Side-chain changes in a minibinder for a bacterial ABM domain-containing protein

The site on this bacterial ABM domain-containing protein mixes nonpolar side chains with acidic and basic ones, so a binder must cover hydrophobic surface while accommodating both kinds of charge. None of these binders has been made or assayed, and all structures and outcomes are computed.

Target sequence: MFVVLYRWSLIHGAEESFVSAWQEVTKYFLDNFDSLGSRLHKGDDGIWYAYAQWKSAEQRNFAAENSPDLEDVFKQMRNATKERYSEIVLDIHSDLLKRGNLD

Starting binder, 74 residues: QSEAERAAAAAVARARRLLRAFREQRQQRQQQQGQQLTQEQQQEQDENMLWRVFSFGGGHSQAFIRRQVRELLQ

Folding the sequences together gives this model.
């Protein structure tokens, strides 16, 4: 399993545009590339975080490389982004989350 | 010579190969469909493809991606 945290700061006023594009990319990966899912968070520090799970880093890379249909959507995300930070790769050392708690 | 530096160099080499293949596929589609993109449109497609590859294919920072995209499109 490959677990990753993506991080962005957004251009002021572009938040709705970013979220819409992020949702479209994430749904496309779920539907077409066996992504294990992702959750987008707005941090209280003003940074936006997406926690994502993939079967492997290679599968994540393959999805990114083979998604030309998403070019306009990626551009929308990029245009809404003030700064993109390097990803943080995570190892799950303990998992005590309840499934289905999010509404 | 760090692991991160080797990974970054590998990512750049892969992106260069992908860009070459992407350009070849675009040229074949234009010939088959009789459709011609302007040079500016082609560069925009290349730039968007590289940003996609570096953004998700390696999780790189914006500063890194901007530099590599500029160097690859020279």
């Amino acid at each position: 399993m490959f677990v990753v945290l993506y991080r962005w700061s957004l251009i002021h006023g572009a938040e709705e545009s970013f979220v819409s594009a992020w949702q479209e990319v994430t749904k496309y990966f779920l539907d077409n590339f066996d992504s294990l899912g992702s959750r987008l968070h707005k941090g209280d520090d003003g940074i936006w975080y997406a926690y994502a799970q993939w079967k492997s880093a290679e599968q994540r890379n393959f999805a990114a490389e083979n998604s030309p249909d998403l070019e306009d959507v990626f551009k929308q995300m990029r245009n809404a982004t003030k700064e993109r930070y390097s990803e943080i790769v995570l190892d799950i050392h303990s998992d005590l989350l309840k499934r289905g708690n999010l509404d | 010579q760090s692991e991160a530096e080797r990974a970054a160099a590998a990512a750049v080499a892969r992106a260069r190969r992908l860009l070459r293949a992407f350009r070849e596929q675009r040229q074949q589609r234009q010939q088959q469909q009789g459709q011609q993109l302007t040079q500016e449109q082609q560069q925009e497609q290349d730039e968007n493809m590289l940003w996609r590859v570096f953004s998700f294919g390696g999780g790189h920072s914006q500063a890194f991606i901007r530099r590599q995209v500029r160097e690859l499109l020279q």

The binder's second helix initially lies against target Glu71, Phe74 and Arg78. Its first helix reaches target Glu65, and the loop leading into its third helix runs beside target Arg84 and Glu87. Each design modifies, and is compared with, the best design so far. Mutations are always in the binder, and target residues are labelled as such.

Design 1. The model suggests that glutamate 47 to valine with valine 53 to tyrosine leaves affinity about where it was. Both second-helix positions keep their roles: residue 47 grazes target Arg78, and Tyr53 rests on target Glu65 as valine did. Nearby hydrogen bonds rearrange, with gains and losses. Neither mutation is kept.

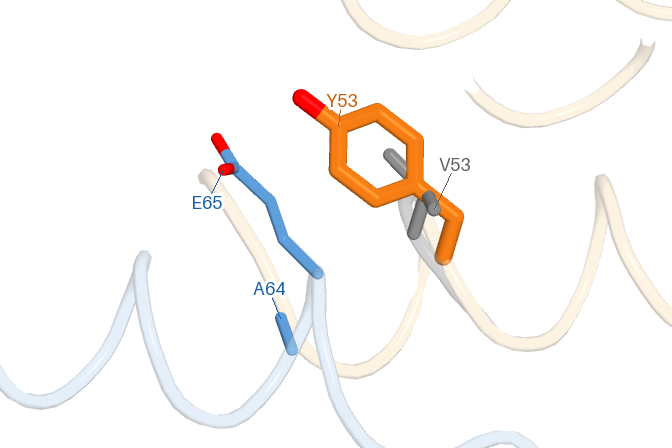
Valine 53 to tyrosine beside target Ala64 and Glu65, with the old side chain gray, the new one orange and target residues blue. Only one of the repeated predictions is pictured each time, with dashes for its possible hydrogen bonds; a bond that most other predictions lack is treated as absent in the text.

Design 2. For phenylalanine 22 to lysine with glutamate 47 to methionine, the model expects binding to hold roughly steady. Position 22, in the first helix, has no stable target contact with either side chain, and Met47 only brushes target Arg78. The interface hardly changes, and the starting binder remains the best design so far.

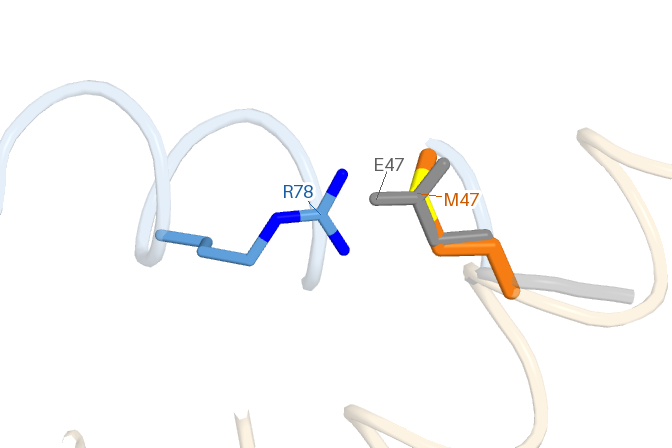
Glutamate 47 to methionine near target Arg78.

Design 3. Carrying phenylalanine 22 to lysine and arginine 52 to methionine, the binder is predicted to attach far more firmly. Arg52, in the second helix, formed a salt bridge with target Glu71 and hydrogen bonds to the target backbone. Met52 instead lies against target Leu70, Glu71 and Phe74, while Lys22 takes over the salt bridge and Glu47 pairs with target Arg78. Lys22 made no steady contact in design 2, so removing Arg52 may free Glu71 for it while giving the hydrophobic patch a better partner. Both mutations are carried forward.

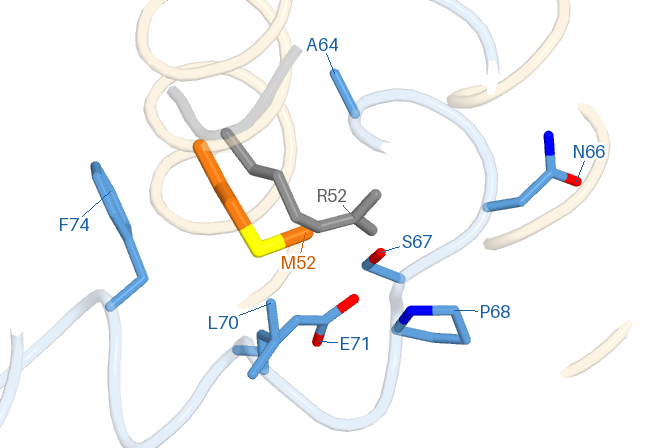
Arginine 52 to methionine among target Ala64, Ser67, Leu70, Glu71 and Phe74.

Design 4. The predicted effect of lysine 22 to asparagine with glycine 59 to phenylalanine is to weaken binding greatly. Short, neutral Asn22 loses the salt bridge to target Glu71, and Met49 and Met52 lose contact with that residue too. In the loop, Phe59 leans on target Glu87 and bonds to Ser86 of the target, giving up glycine's backbone hydrogen bonds with Glu87. Either loss could be responsible, and both mutations are dropped.

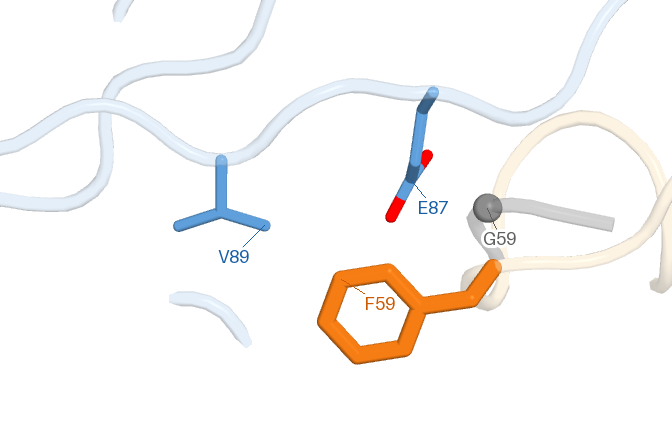
Glycine 59 to phenylalanine beside target Glu87 and Val89.

Design 5. After serine 55 to glutamate and phenylalanine 56 to tyrosine, predicted affinity is sharply reduced. The model finds no reliable bound arrangement, so only the old contacts offer clues. Ser55 sat against target Phe74 and Arg84, and Phe56 occupied a hydrophobic pocket of target Val25, Phe29, Ala64, Leu70 and Phe74. Burying a carboxylate or a hydroxyl here may be costly. The pair is discarded.

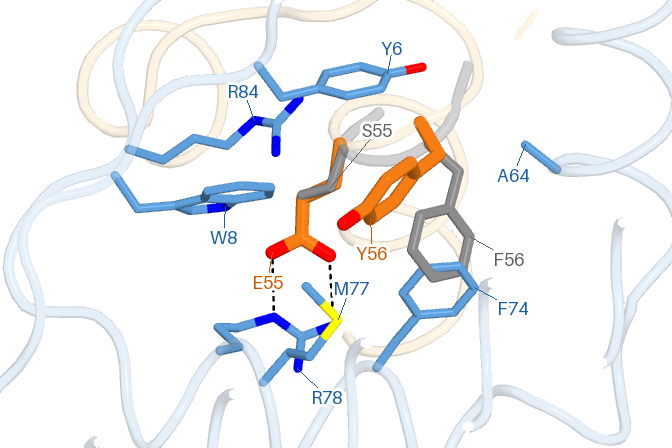
Serine 55 to glutamate and phenylalanine 56 to tyrosine near target Tyr6, Phe74, Met77 and Arg84.

Design 6. The model suggests that leucine 18 to glutamate with glycine 57 to methionine leaves affinity far lower, with the binder's placement uncertain. Leu18 rested on target Glu65, which a glutamate could repel. Gly57 skimmed target Arg60, Asn61 and Ala64, where the loop may lack room for a side chain. Neither mutation is retained.

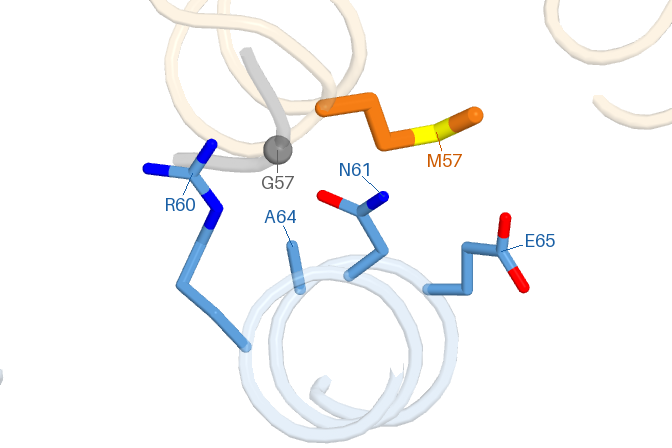
Glycine 57 to methionine near target Arg60, Asn61, Ala64 and Glu65.

Design 7. For methionine 52 to glutamate with phenylalanine 54 to methionine, the model expects binding to fall steeply and cannot dock the binder convincingly. Glu52 would bring negative charge to target Leu70 and Phe74, next to the target's acidic Glu71. Phe54 had only marginal contact with target Arg84, though it might support the binder's fold. Both mutations are set aside.

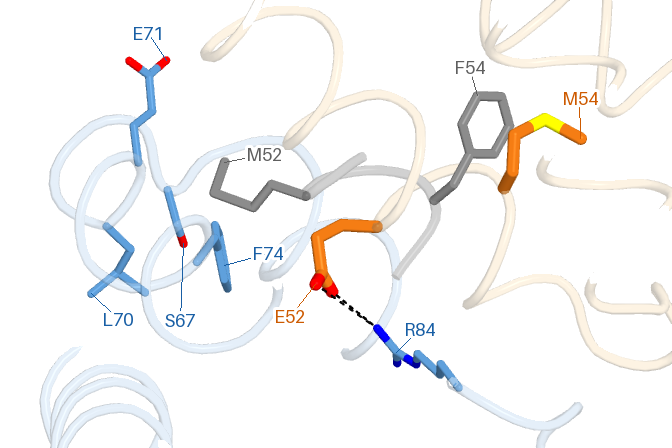
Methionine 52 to glutamate and phenylalanine 54 to methionine with target Leu70, Glu71, Phe74 and Arg84.

Design 8. Carrying phenylalanine 56 to glutamine and glycine 58 to glutamate, the binder is expected to attach far less firmly, and no dependable complex emerges. A polar amide is probably a poor substitute in the hydrophobic pocket. Gly58 passed lightly by target Arg60, Arg84 and Glu87, and glutamate may crowd or strain that loop. Neither mutation goes forward.

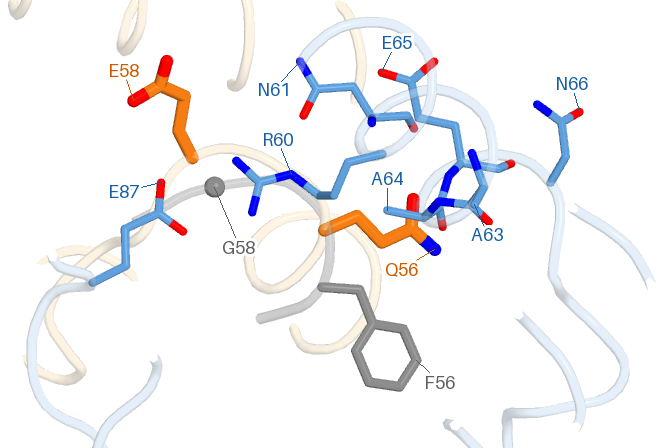
Phenylalanine 56 to glutamine and glycine 58 to glutamate, overlaid on the earlier design's pose, near target Arg60, Asn61, Ala64 and Glu87.

Design 9. What tryptophan 51 to glycine with methionine 52 to tryptophan does, in the model, is weaken binding severely, leaving its geometry unresolved. Glycine removes the ring that covered target Phe74 and Arg78 and may loosen the helix. A rigid indole may also fit poorly where flexible Met52 lay. The pair is dropped.

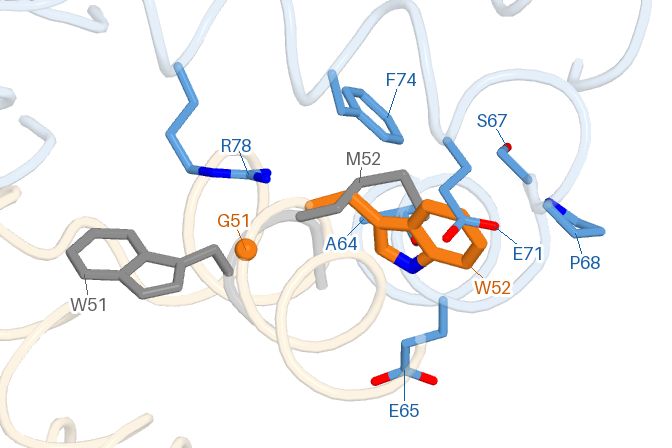
Tryptophan 51 to glycine and methionine 52 to tryptophan near target Glu71, Phe74 and Arg78.

Design 10. After glutamine 45 to glutamate and glutamine 62 to asparagine, predicted affinity is improved. Residue 45 has no lasting target contact before or after. In the third helix, Gln62 bonded to the backbone of target Lys82 and Arg84, whereas the shorter Asn62 bonds to both the backbone and side chain of Arg84. Ser55 loses its backbone bond to that residue. The new amide geometry may help, but it is not isolated from the added charge. Both mutations enter the best design so far.

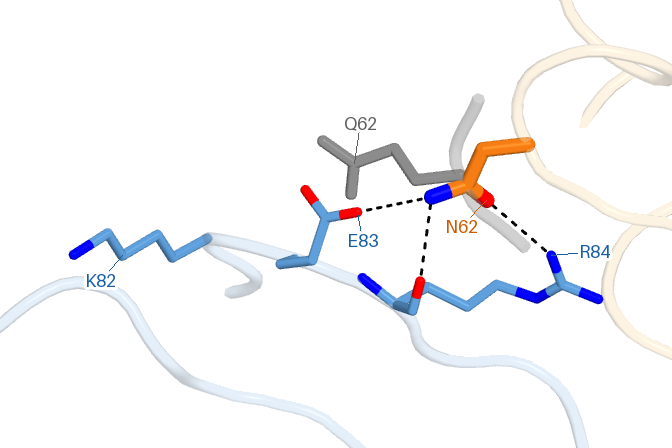
Glutamine 62 to asparagine beside target Lys82, Glu83 and Arg84.

Design 11. The model suggests that arginine 14 to aspartate with leucine 18 to phenylalanine leaves affinity much lower. Arg14, in the first helix, formed a salt bridge with target Glu65, and Asp14 puts a like charge close to it. Phe18 touches Glu65 as leucine did, so repulsion is the likelier explanation. Neither mutation is kept.

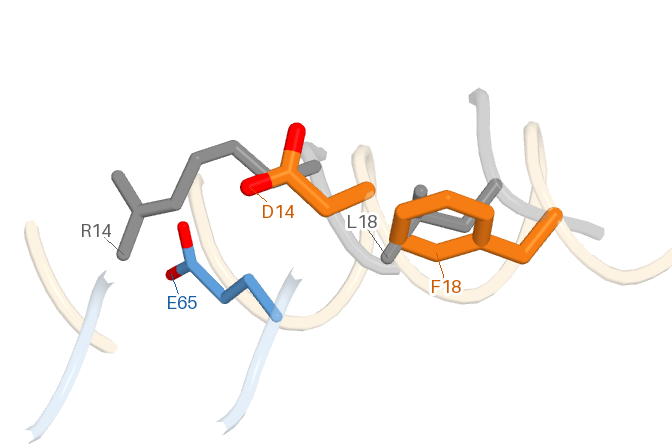
Arginine 14 to aspartate and leucine 18 to phenylalanine beside target Glu65.

Design 12. For phenylalanine 54 to leucine with serine 55 to lysine, the model expects binding to fall sharply and yields no trustworthy placement. Ser55 sat against target Phe74. Together with design 5, this hints that long, charged side chains of either sign fit badly there, although losing Phe54, which grazed target Arg84, may contribute. Both mutations are discarded.

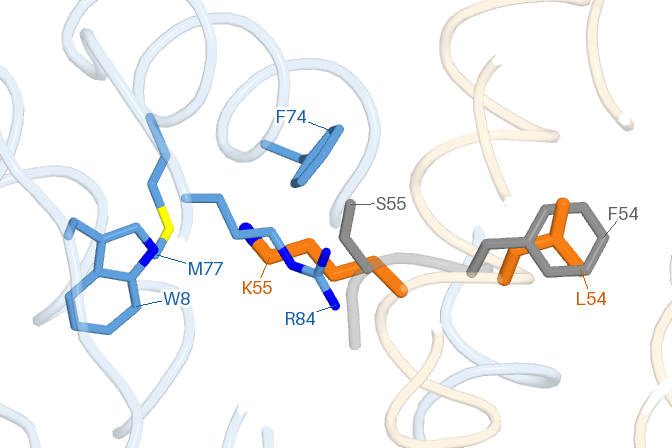
Phenylalanine 54 to leucine and serine 55 to lysine, overlaid on the earlier design's pose, near target Trp8, Phe74, Met77 and Arg84.

Design 13. Carrying glutamate 47 to aspartate and phenylalanine 56 to leucine, the binder is predicted to attach more firmly. Asp47 preserves the salt bridge to target Arg78. Leu56 keeps contact with target Phe29, Ala64 and Phe74 but no longer reaches target Val25. The pocket apparently accepts a nonpolar side chain without a ring, though the contacts do not explain the gain or assign it to either mutation. Both are carried forward.

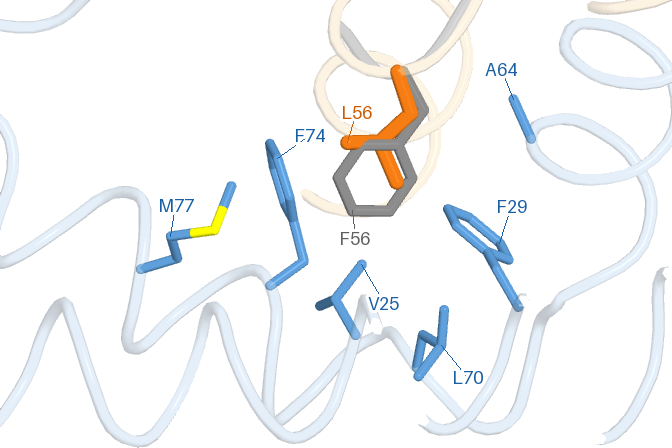
Phenylalanine 56 to leucine among target Val25, Phe29, Ala64, Leu70, Phe74 and Met77.

Design 14. The modelled effect of methionine 49 to phenylalanine with serine 61 to aspartate is to weaken binding greatly. Phe49 lies on target Glu71 as methionine did. In the loop, Ser61 brushed target Arg84 and Ser86, whereas Asp61 meets target Tyr85. Asn62 loses its bond to the side chain of target Arg84, and Val53 loses contact with target Glu65, suggesting a less favorable seating. The pair is dropped.

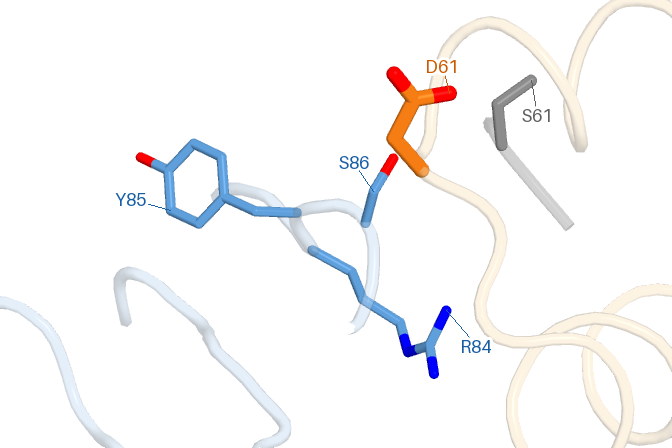
Serine 61 to aspartate near target Arg84, Tyr85 and Ser86.

Design 15. After serine 61 to tyrosine and asparagine 62 to threonine, predicted affinity is greatly reduced, with no well-defined complex. Threonine lacks the amide that bonded to target Arg84, and a bulky Tyr61 may displace the loop from that strand. Neither mutation is retained.

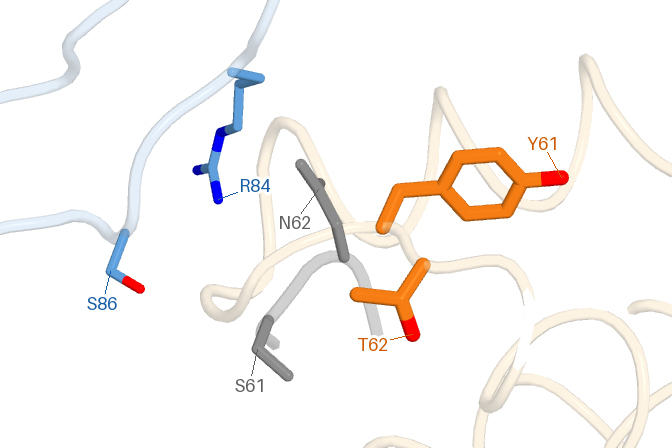
Serine 61 to tyrosine and asparagine 62 to threonine beside target Arg84 and Ser86.

Design 16. The model suggests that arginine 14 to methionine with methionine 52 to aspartate leaves affinity far lower, and it cannot place the binder reliably. Met14 cannot form the salt bridge to target Glu65. Asp52, like the glutamate in design 7, would bring an acid to the patch of target Leu70, Glu71 and Phe74. Both mutations are set aside.

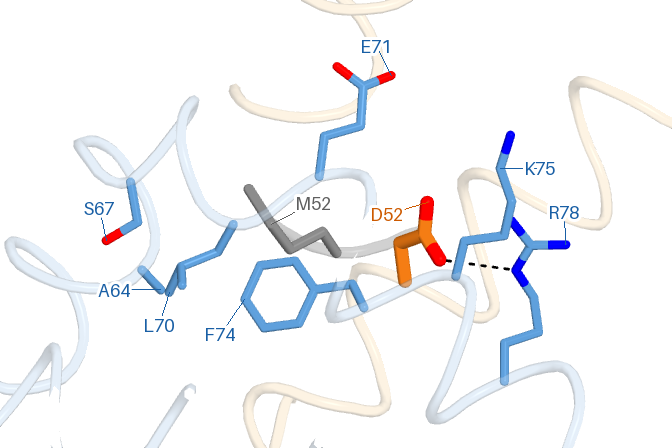
Methionine 52 to aspartate among target Ser67, Leu70, Glu71 and Phe74.

The best overall is design 13, which carries Lys22, Glu45, Asp47, Met52, Leu56 and Asn62. It is predicted to bind far better than the starting binder, through a confidently modelled interface.

Final sequence: QSEAERAAAAAVARARRLLRAKREQRQQRQQQQGQQLTQEQQQEEDDNMLWMVFSLGGGHSNAFIRRQVRELLQ

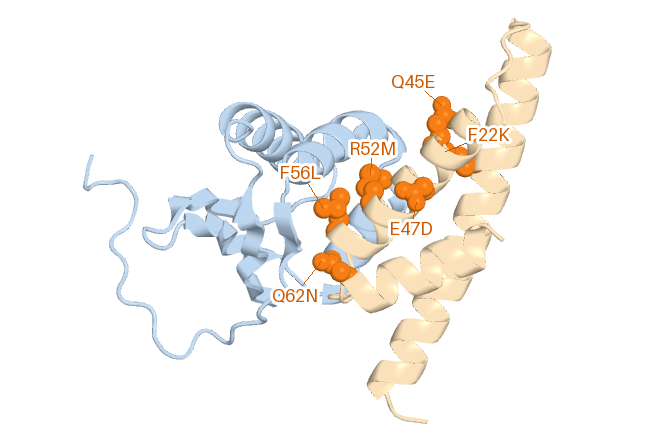
The whole final complex, with the target pale blue, the binder pale orange and side chains that differ from the start as orange spheres.

For this target, the predictions favor a nonpolar center around target Phe74: binder Trp51, flexible Met52, small Ser55, and a hydrophobic residue such as leucine at 56. Around it they favor complementary charges, with binder Arg14 facing target Glu65, Lys22 facing target Glu71, and an acid at 47 facing target Arg78. Along the target strand bearing Arg84, they favor an amide at binder position 62, preceded by a loop that keeps its glycines and Ser61. Because every mutation comes paired with another, individual preferences remain inferences. On that basis, the changes to avoid are acids near target Glu65 and Glu71, charge at binder positions 52 and 55, polar groups at 56, and larger side chains in the loop.